The target was a Nif11 domain-containing protein from Bordetella.

Target sequence: MSRENVRKLLSMTAGDSELRERVERLCDGNAISSAARVVRLAEDLGITFRIEPFLVEMQARTQAARDKAAADGRPDDGPARWRFN

Starting antibody Fv, numbered sequentially along each chain: VH: EVQLQESGPSLVKPSQTLSLTCSVTGDSITDNVWSWIRKFPGNKLEYMGYIYSSGSAYYHPSLKSRISITRDTSKNQHYLQLSSVTTEDTATYYCANIDDFYWGEGTLVTVSA VL: DIVLTQSPATLSVTPGDSVSLSCRASQSIGDELHWYQQKSHESPRLLIKYASTLDSGIPSRFSGSGSGTDFTLSINSVETEDFGMYFCQQFRSNPFTFGGGTKLEIK

Backbone model:
Amino acid sequence: MSRENVRKLLSMTAGDSELRERVERLCDGNAISSAARVVRLAEDLGITFRIEPFLVEMQARTQAARDKAAADGRPDDGPARWRFN
Amino acid sequence: EVQLQESGPSLVKPSQTLSLTCSVTGDSITDNVWSWIRKFPGNKLEYMGYIYSSGSAYYHPSLKSRISITRDTSKNQHYLQLSSVTTEDTATYYCANIDDFYWGEGTLVTVSA
Amino acid sequence: DIVLTQSPATLSVTPGDSVSLSCRASQSIGDELHWYQQKSHESPRLLIKYASTLDSGIPSRFSGSGSGTDFTLSINSVETEDFGMYFCQQFRSNPFTFGGGTKLEIK
Repeated sequence: MSRENVRKLLSMTAGDSELRERVERLCDGNAISSAARVVRLAEDLGITFRIEPFLVEMQARTQAARDKAAADGRPDDGPARWRFN
Repeated sequence: EVQLQESGPSLVKPSQTLSLTCSVTGDSITDNVWSWIRKFPGNKLEYMGYIYSSGSAYYHPSLKSRISITRDTSKNQHYLQLSSVTTEDTATYYCANIDDFYWGEGTLVTVSA
Repeated sequence: DIVLTQSPATLSVTPGDSVSLSCRASQSIGDELHWYQQKSHESPRLLIKYASTLDSGIPSRFSGSGSGTDFTLSINSVETEDFGMYFCQQFRSNPFTFGGGTKLEIK
């Protein structure tokens, strides 16, 4: 449920580069404060989710990107940045 | 309705490990970030750390060598362990969640010989 | 660590007075500050989140303002149930920190 709403926001960013850049700018510093800012942005768009489901989804996407890079023989870029697809 | 209840010994001797349980009802601990906060005599509050749904935890740097925050999702509980306590660890200990700002009632732990 | 300095340490008022409590951060924290009330023998209660957003169920006589380093909690027409401790808390940077508190007491 909450993770599904996170994915809804993220799918909107795929079709709207201005929204994507806005979300990316909110994700700075520590994970808790970044997630809180995205939760507030999503509420303005009519999408409801909590901090933890957002963190879980972003961690999963970051891990998937790192797994794909390793499978393709690309170097690990170090600590993951939050990945928006 | 979400409820948080701290439990554990109210008296601990110096050099021992303080162990507390936070029991959560009305919400799953896997859907939130859960934290421990303590209030010293004199009204000073300290954010001790927090645990993510993944099981990863953040700890205050001054406590890092002696703190552990863990969880048991099947019991819907999370735990605080603080080793090598001194009288300066005497405080009221609270569990709380970050997402919804719920706090437990708090439990006073006195460290005394 | 980000230090939050609350002032005054104690504020003595008569019910009906309007008051302002200050919280100053040692560096910019945007609006990532919450205000809590704690009455004797109770747990902290959230009043204001994100510097200015009133939490659900909190009386409208409470309000918050500020961003960056200077934050204010205002209580318009203090009521007898408002006496107690008030703390600000930042979550911009780890470790999260609290201010030292302001005691609101009856004159």

All structures and binding outcomes were computed, and none was measured.

The binder carrying VH N32D was predicted to outperform the starting design and became the reference. In CDR-H1, the asparagine had only grazed target R50 and E52, whereas the similarly sized aspartate formed a salt bridge with R50. This charge pairing probably drove the gain, although hydrogen bonds also shifted elsewhere, including a new one from VH S56 to target Q59.

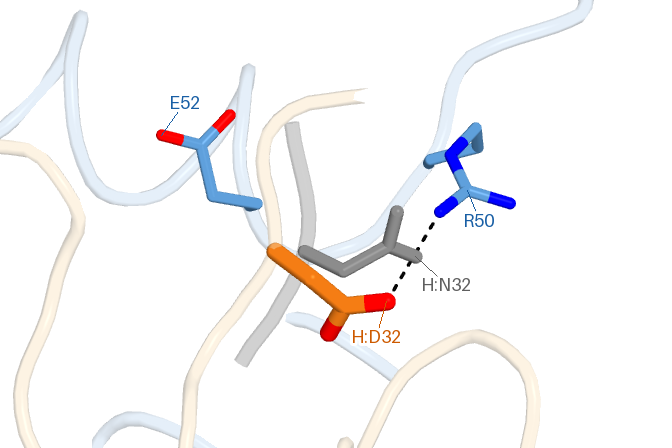
VH N32D beside target R50 and E52, with the old side chain in gray, the new one in orange and target residues in blue. Only one of the repeated predictions is pictured each time, with dashes for its possible hydrogen bonds; the text follows the consensus of the predictions, so the two can differ.

VH Y50M/S53D was computed to be strongly destabilizing for binding. In CDR-H2, Y50 had rested against target I32 and S53 had hydrogen-bonded to target E52. The mutant could not be placed reliably on the target. Losing an aromatic ring and putting an acid near E52 were both plausible costs, but they were not separated.

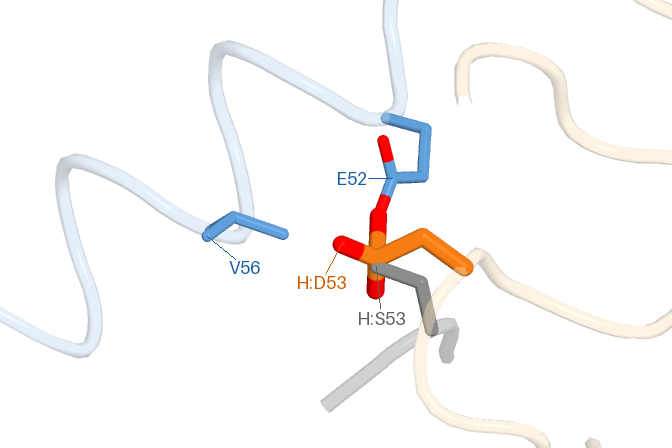
VH S53D with target E52 and V56.

The VH Y50R mutant looked like a worse binder than the reference in the prediction. It adopted a different pose, in which the arginine met target Q63 and formed a salt bridge with target D67. That pairing apparently did not compensate for giving up the original arrangement, with tyrosine against the nonpolar target I32.

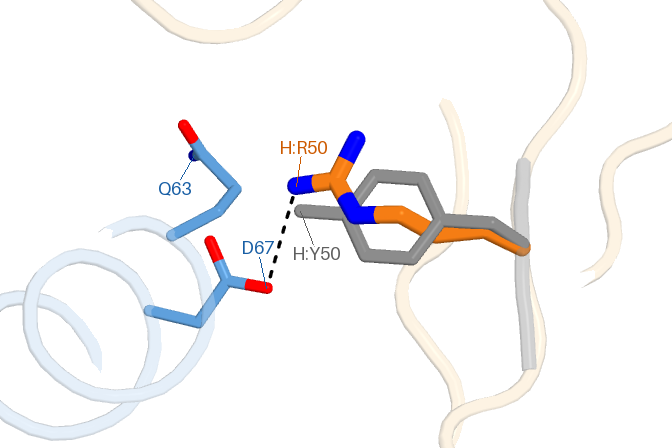
VH Y50R with target Q63 and D67, the old binder laid onto the new pose.

VH D99G, within CDR-H3, strongly disfavored binding in the model. The aspartate had lain against target R50 and I51 and hydrogen-bonded to the backbone of target I51 and E52, while glycine kept no consistent contact. A carboxylate is well suited to accepting bonds from exposed amides at the start of a helix, so the mutation probably removed an anchor.

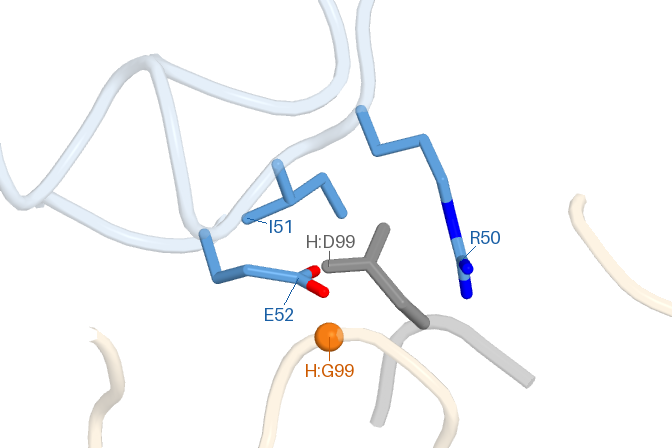
VH D99G with target R50, I51 and E52.

With VL R92Q, affinity was expected to increase, and this mutant became the reference. The CDR-L3 arginine had formed a salt bridge with target D28 and a backbone hydrogen bond to target S33, but sat near the like-charged target R37. With glutamine, the backbones of both VL Q92 and VL F91 bonded to target N30. Relief of repulsion and this altered fit apparently outweighed the lost bridge.

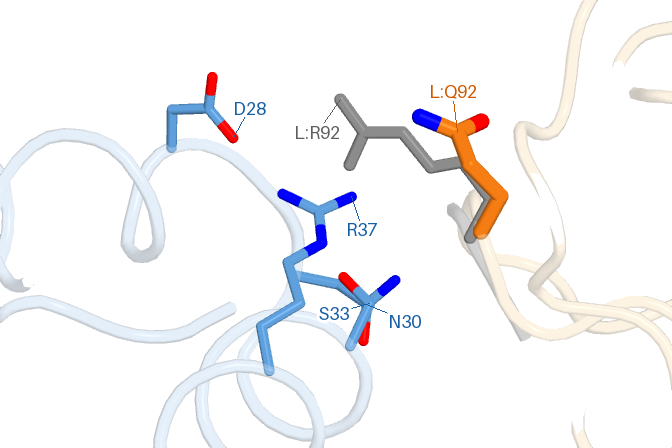
VL R92Q with target D28, N30, S33 and R37.

The binder carrying VH S54A and VL D31W was predicted to outperform the reference and replaced it. VH position 54, in CDR-H2, made only marginal contact before and after. In CDR-L1, a salt bridge to target R40 gave way to a tryptophan spread across target A36, R37 and R40, displacing the contacts of VL Y50 with A36 and R40. An indole can cover both a small nonpolar residue and arginine stems, but neither mutation was tested alone.

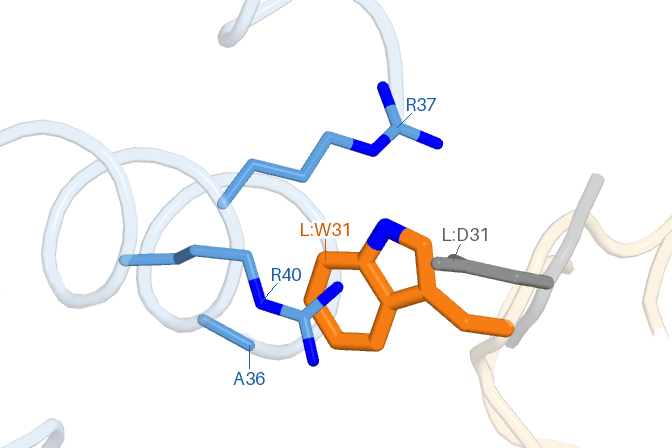
VL D31W with target A36, R37 and R40.

The double reversion VL W31D/Q92R was computed to be destabilizing for binding. It restored the salt bridges to target R40 and D28, but removed the tryptophan's broad contact and the bond from VL Q92 to target N30, and returned a positive charge near target R37. Together, the two bridges seemed worth less than what they replaced.

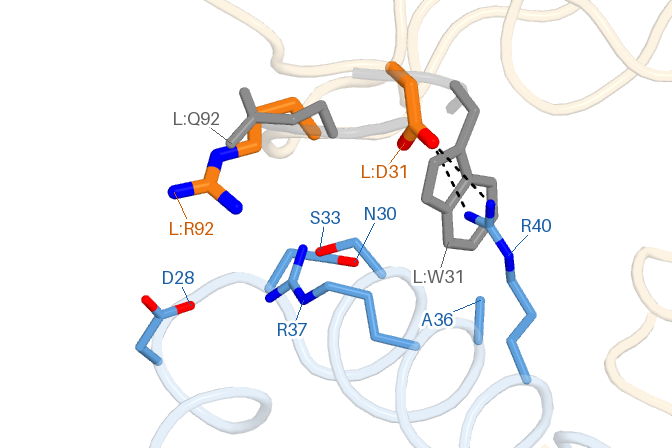
VL W31D/Q92R with target D28, N30, S33, A36, R37 and R40.

The VL Y50A mutant was modelled as a much worse binder than the reference. This CDR-L2 tyrosine had only skimmed target A36 and I51, and alanine only skimmed target R40, so direct contacts did not explain the size of the loss. VL F91 also lost contact with target I32, suggesting that the ring might have supported neighboring binder residues.

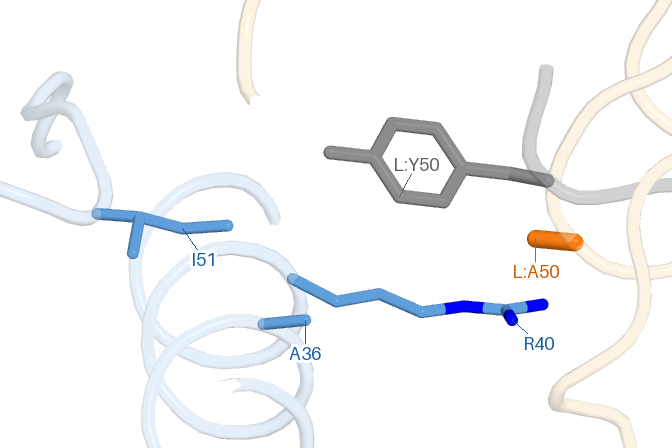
VL Y50A with target A36, R40 and I51.

VH V33P/S53E, spanning CDR-H1 and CDR-H2, strongly disfavored predicted binding, and no dependable complex emerged. V33 had contacted target I32 and E52, while S53 had lain at the fringe near target Q59. Proline may have distorted the loop, or glutamate may have been repelled by target E52.

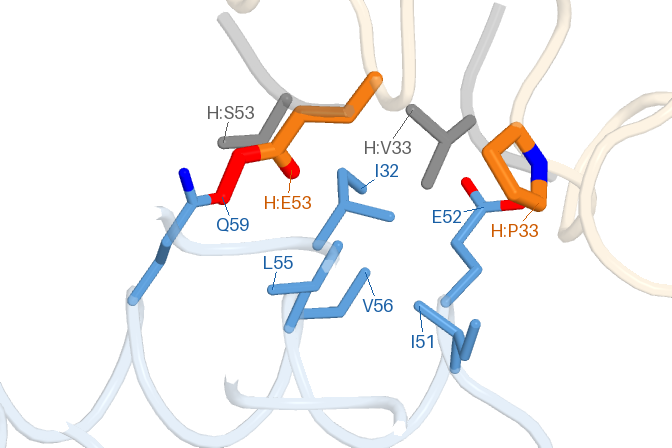
VH V33P/S53E with target I32, I51, E52, L55, V56 and Q59.

With VL N94V, affinity was expected to stay about the same, and the reference was retained. Both side chains rested against target N30, suggesting that this CDR-L3 contact did not require a polar group.

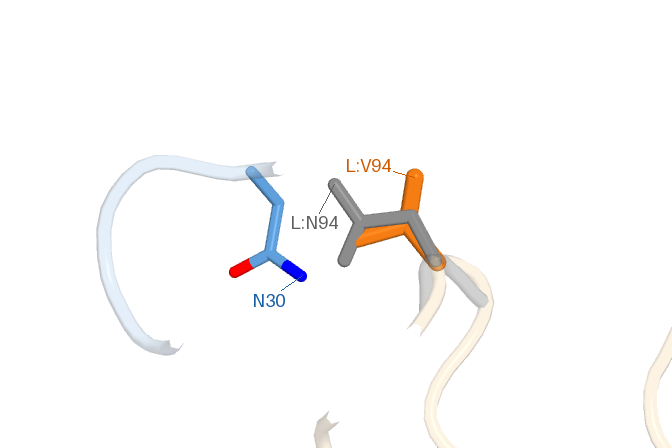
VL N94V with target N30.

The binder carrying VH S53N/D99Y was predicted to underperform the reference by a wide margin, and its placement was uncertain. S53 had made little contact, whereas D99 had bonded to the backbone of target I51 and E52. A bulky tyrosine was unlikely to reproduce those bonds, consistent with the glycine result, though S53N could also have contributed.

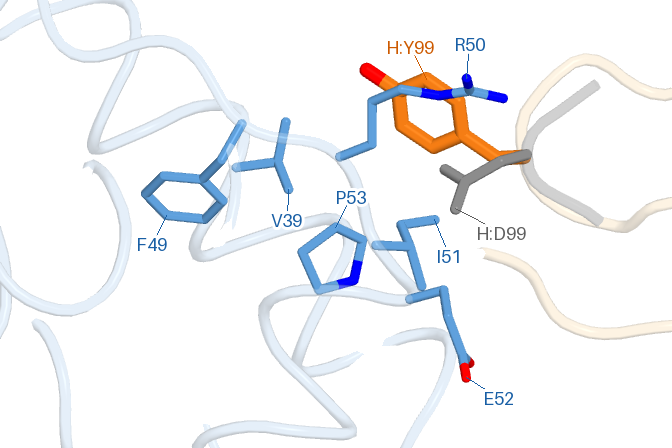
VH D99Y with target V39, F49, R50, I51, E52 and P53.

VL F91Q was computed to be strongly destabilizing for binding. The CDR-L3 phenylalanine had covered target I32, S33 and A36, with its backbone bonded to target N30. Glutamine made only a backbone hydrogen bond to S33, and several VH contacts rearranged. A flexible polar side chain was probably a poor substitute for a ring on this largely nonpolar helix face.

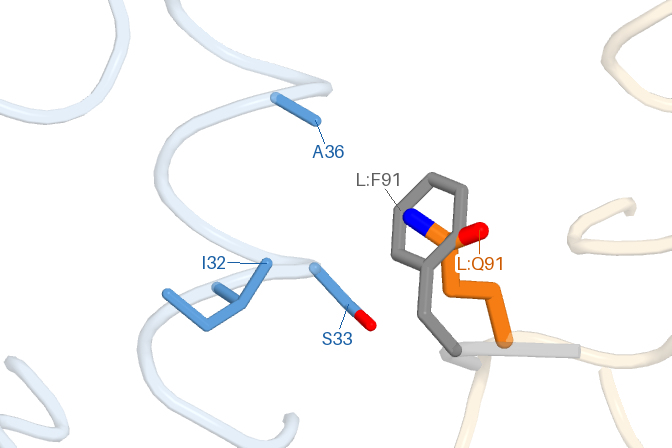
VL F91Q with target I32, S33 and A36.

The VL F96S mutant looked like a much worse binder than the reference in the model. This CDR-L3 ring had lain against target N30 and I32, whereas serine made no lasting contact. VL W31 and F91 also lost contact with target A36, so the smaller side chain probably left a gap and loosened the surrounding fit.

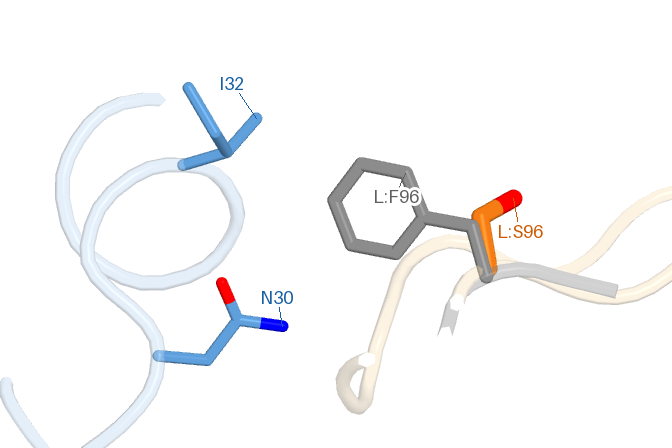
VL F96S with target N30 and I32.

VH Y50R, now introduced into the CDR-H2 of the updated reference, strongly disfavored predicted binding. This time the arginine stayed against target I32, but VL F91 lost its contact with that residue and VH S56 lost its bond to target Q59. Both arginine mutants suggested that a flexible, charged side chain could not stand in for the ring beside I32.

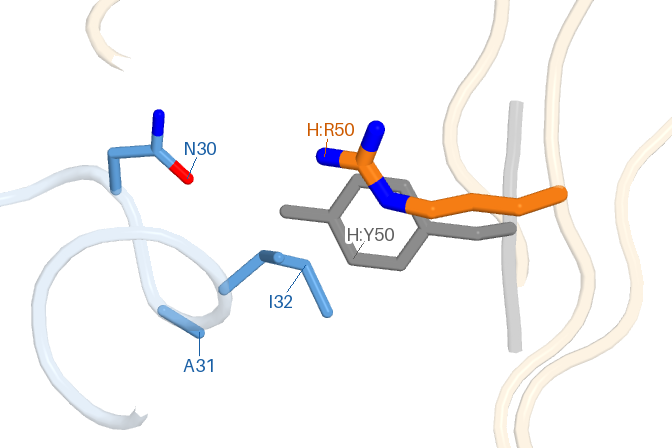
VH Y50R with target N30, A31 and I32.

With VH A54R and VL Q92R, affinity was expected to fall sharply. Alanine had hardly reached target Q59, while VH R54 contacted target V56 and made a backbone bond to target E52, but approached target R3. VL R92 exchanged the bond to target N30 for the bridge to target D28 and again neared target R37. Each arginine thus met a like charge, and either could have contributed.

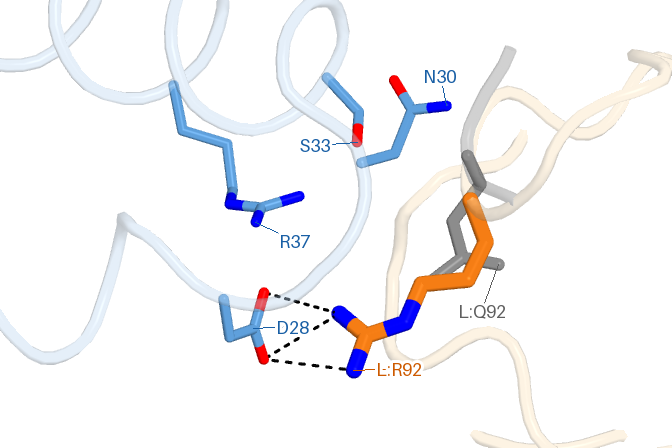
VL Q92R with target D28, N30, S33 and R37.

The binder carrying VH V33H was predicted to fall far short of the reference and gave no reliable binding geometry. The CDR-H1 valine had fitted against target I32 and E52. The larger, more polar histidine probably did not suit this space, although there were no new contacts to confirm it.

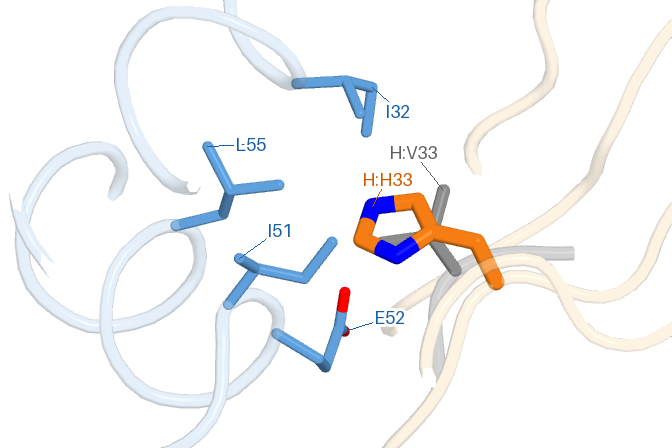
VH V33H with target I32, I51, E52 and L55.

VH D31E/D32S was computed to be strongly destabilizing for binding. In CDR-H1, D31 had lain against target E52 despite their like charges, and D32 had formed a salt bridge with target R50. E31 instead bonded to R50 through its backbone, S32 made only a hydrogen bond to it, and VH D99 lost its bond to the E52 backbone. VH D27 gained a bridge to R50, which apparently did not compensate. The effects of the two mutations were not separated.

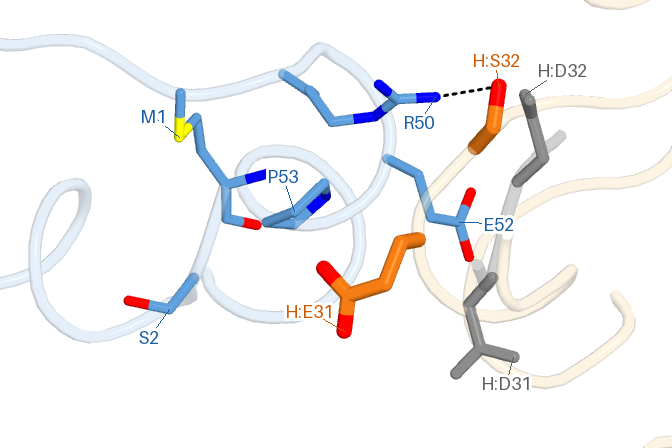
VH D31E/D32S with target M1, S2, R50, E52 and P53.

The best design carried VH N32D/S54A and VL D31W/R92Q. It was predicted to bind far better than the starting design, and its interface was modelled with confidence.

Final sequence: VH: EVQLQESGPSLVKPSQTLSLTCSVTGDSITDDVWSWIRKFPGNKLEYMGYIYSAGSAYYHPSLKSRISITRDTSKNQHYLQLSSVTTEDTATYYCANIDDFYWGEGTLVTVSA VL: DIVLTQSPATLSVTPGDSVSLSCRASQSIGWELHWYQQKSHESPRLLIKYASTLDSGIPSRFSGSGSGTDFTLSINSVETEDFGMYFCQQFQSNPFTFGGGTKLEIK

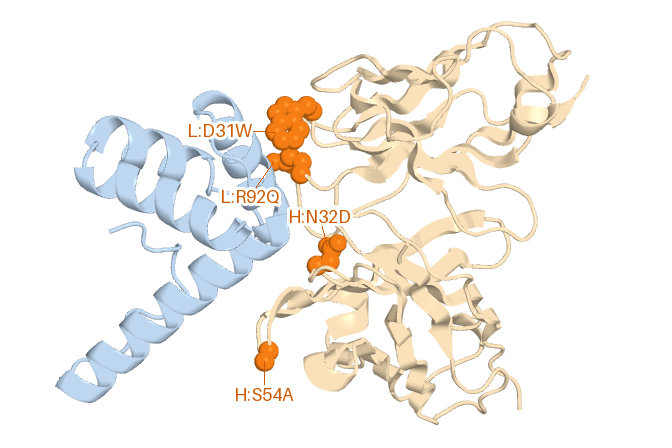
The final complex, with the target in pale blue, the binder in pale orange and side chains that differ from the start as orange spheres.

Overall, the predictions favored a nonpolar enclosure around target I32, built from aromatic rings at VH Y50, VL F91 and VL F96 and aliphatic side chains at VH V33 and I98. Around target R50 they favored acids, with VH D32 and D100 forming salt bridges and VH D99 bonding to the backbone of target I51 and E52. Near target R37, the preferred combination was a neutral VL Q92, the acidic VL E32 and a broad VL W31 covering target A36, R37 and R40, although the tryptophan was only assessed alongside other mutations. Tyrosine was preferred to alanine at VL position 50 despite little direct contact, while VL position 94 accepted either asparagine or valine.

The predictions argued against small or polar replacements for the rings around target I32, histidine at VH position 33, loss of VH D99, and arginine near the target's own arginines, even when it brought a salt bridge. Acids at VH position 53, near target E52, were also suspect, but appeared only in double mutants.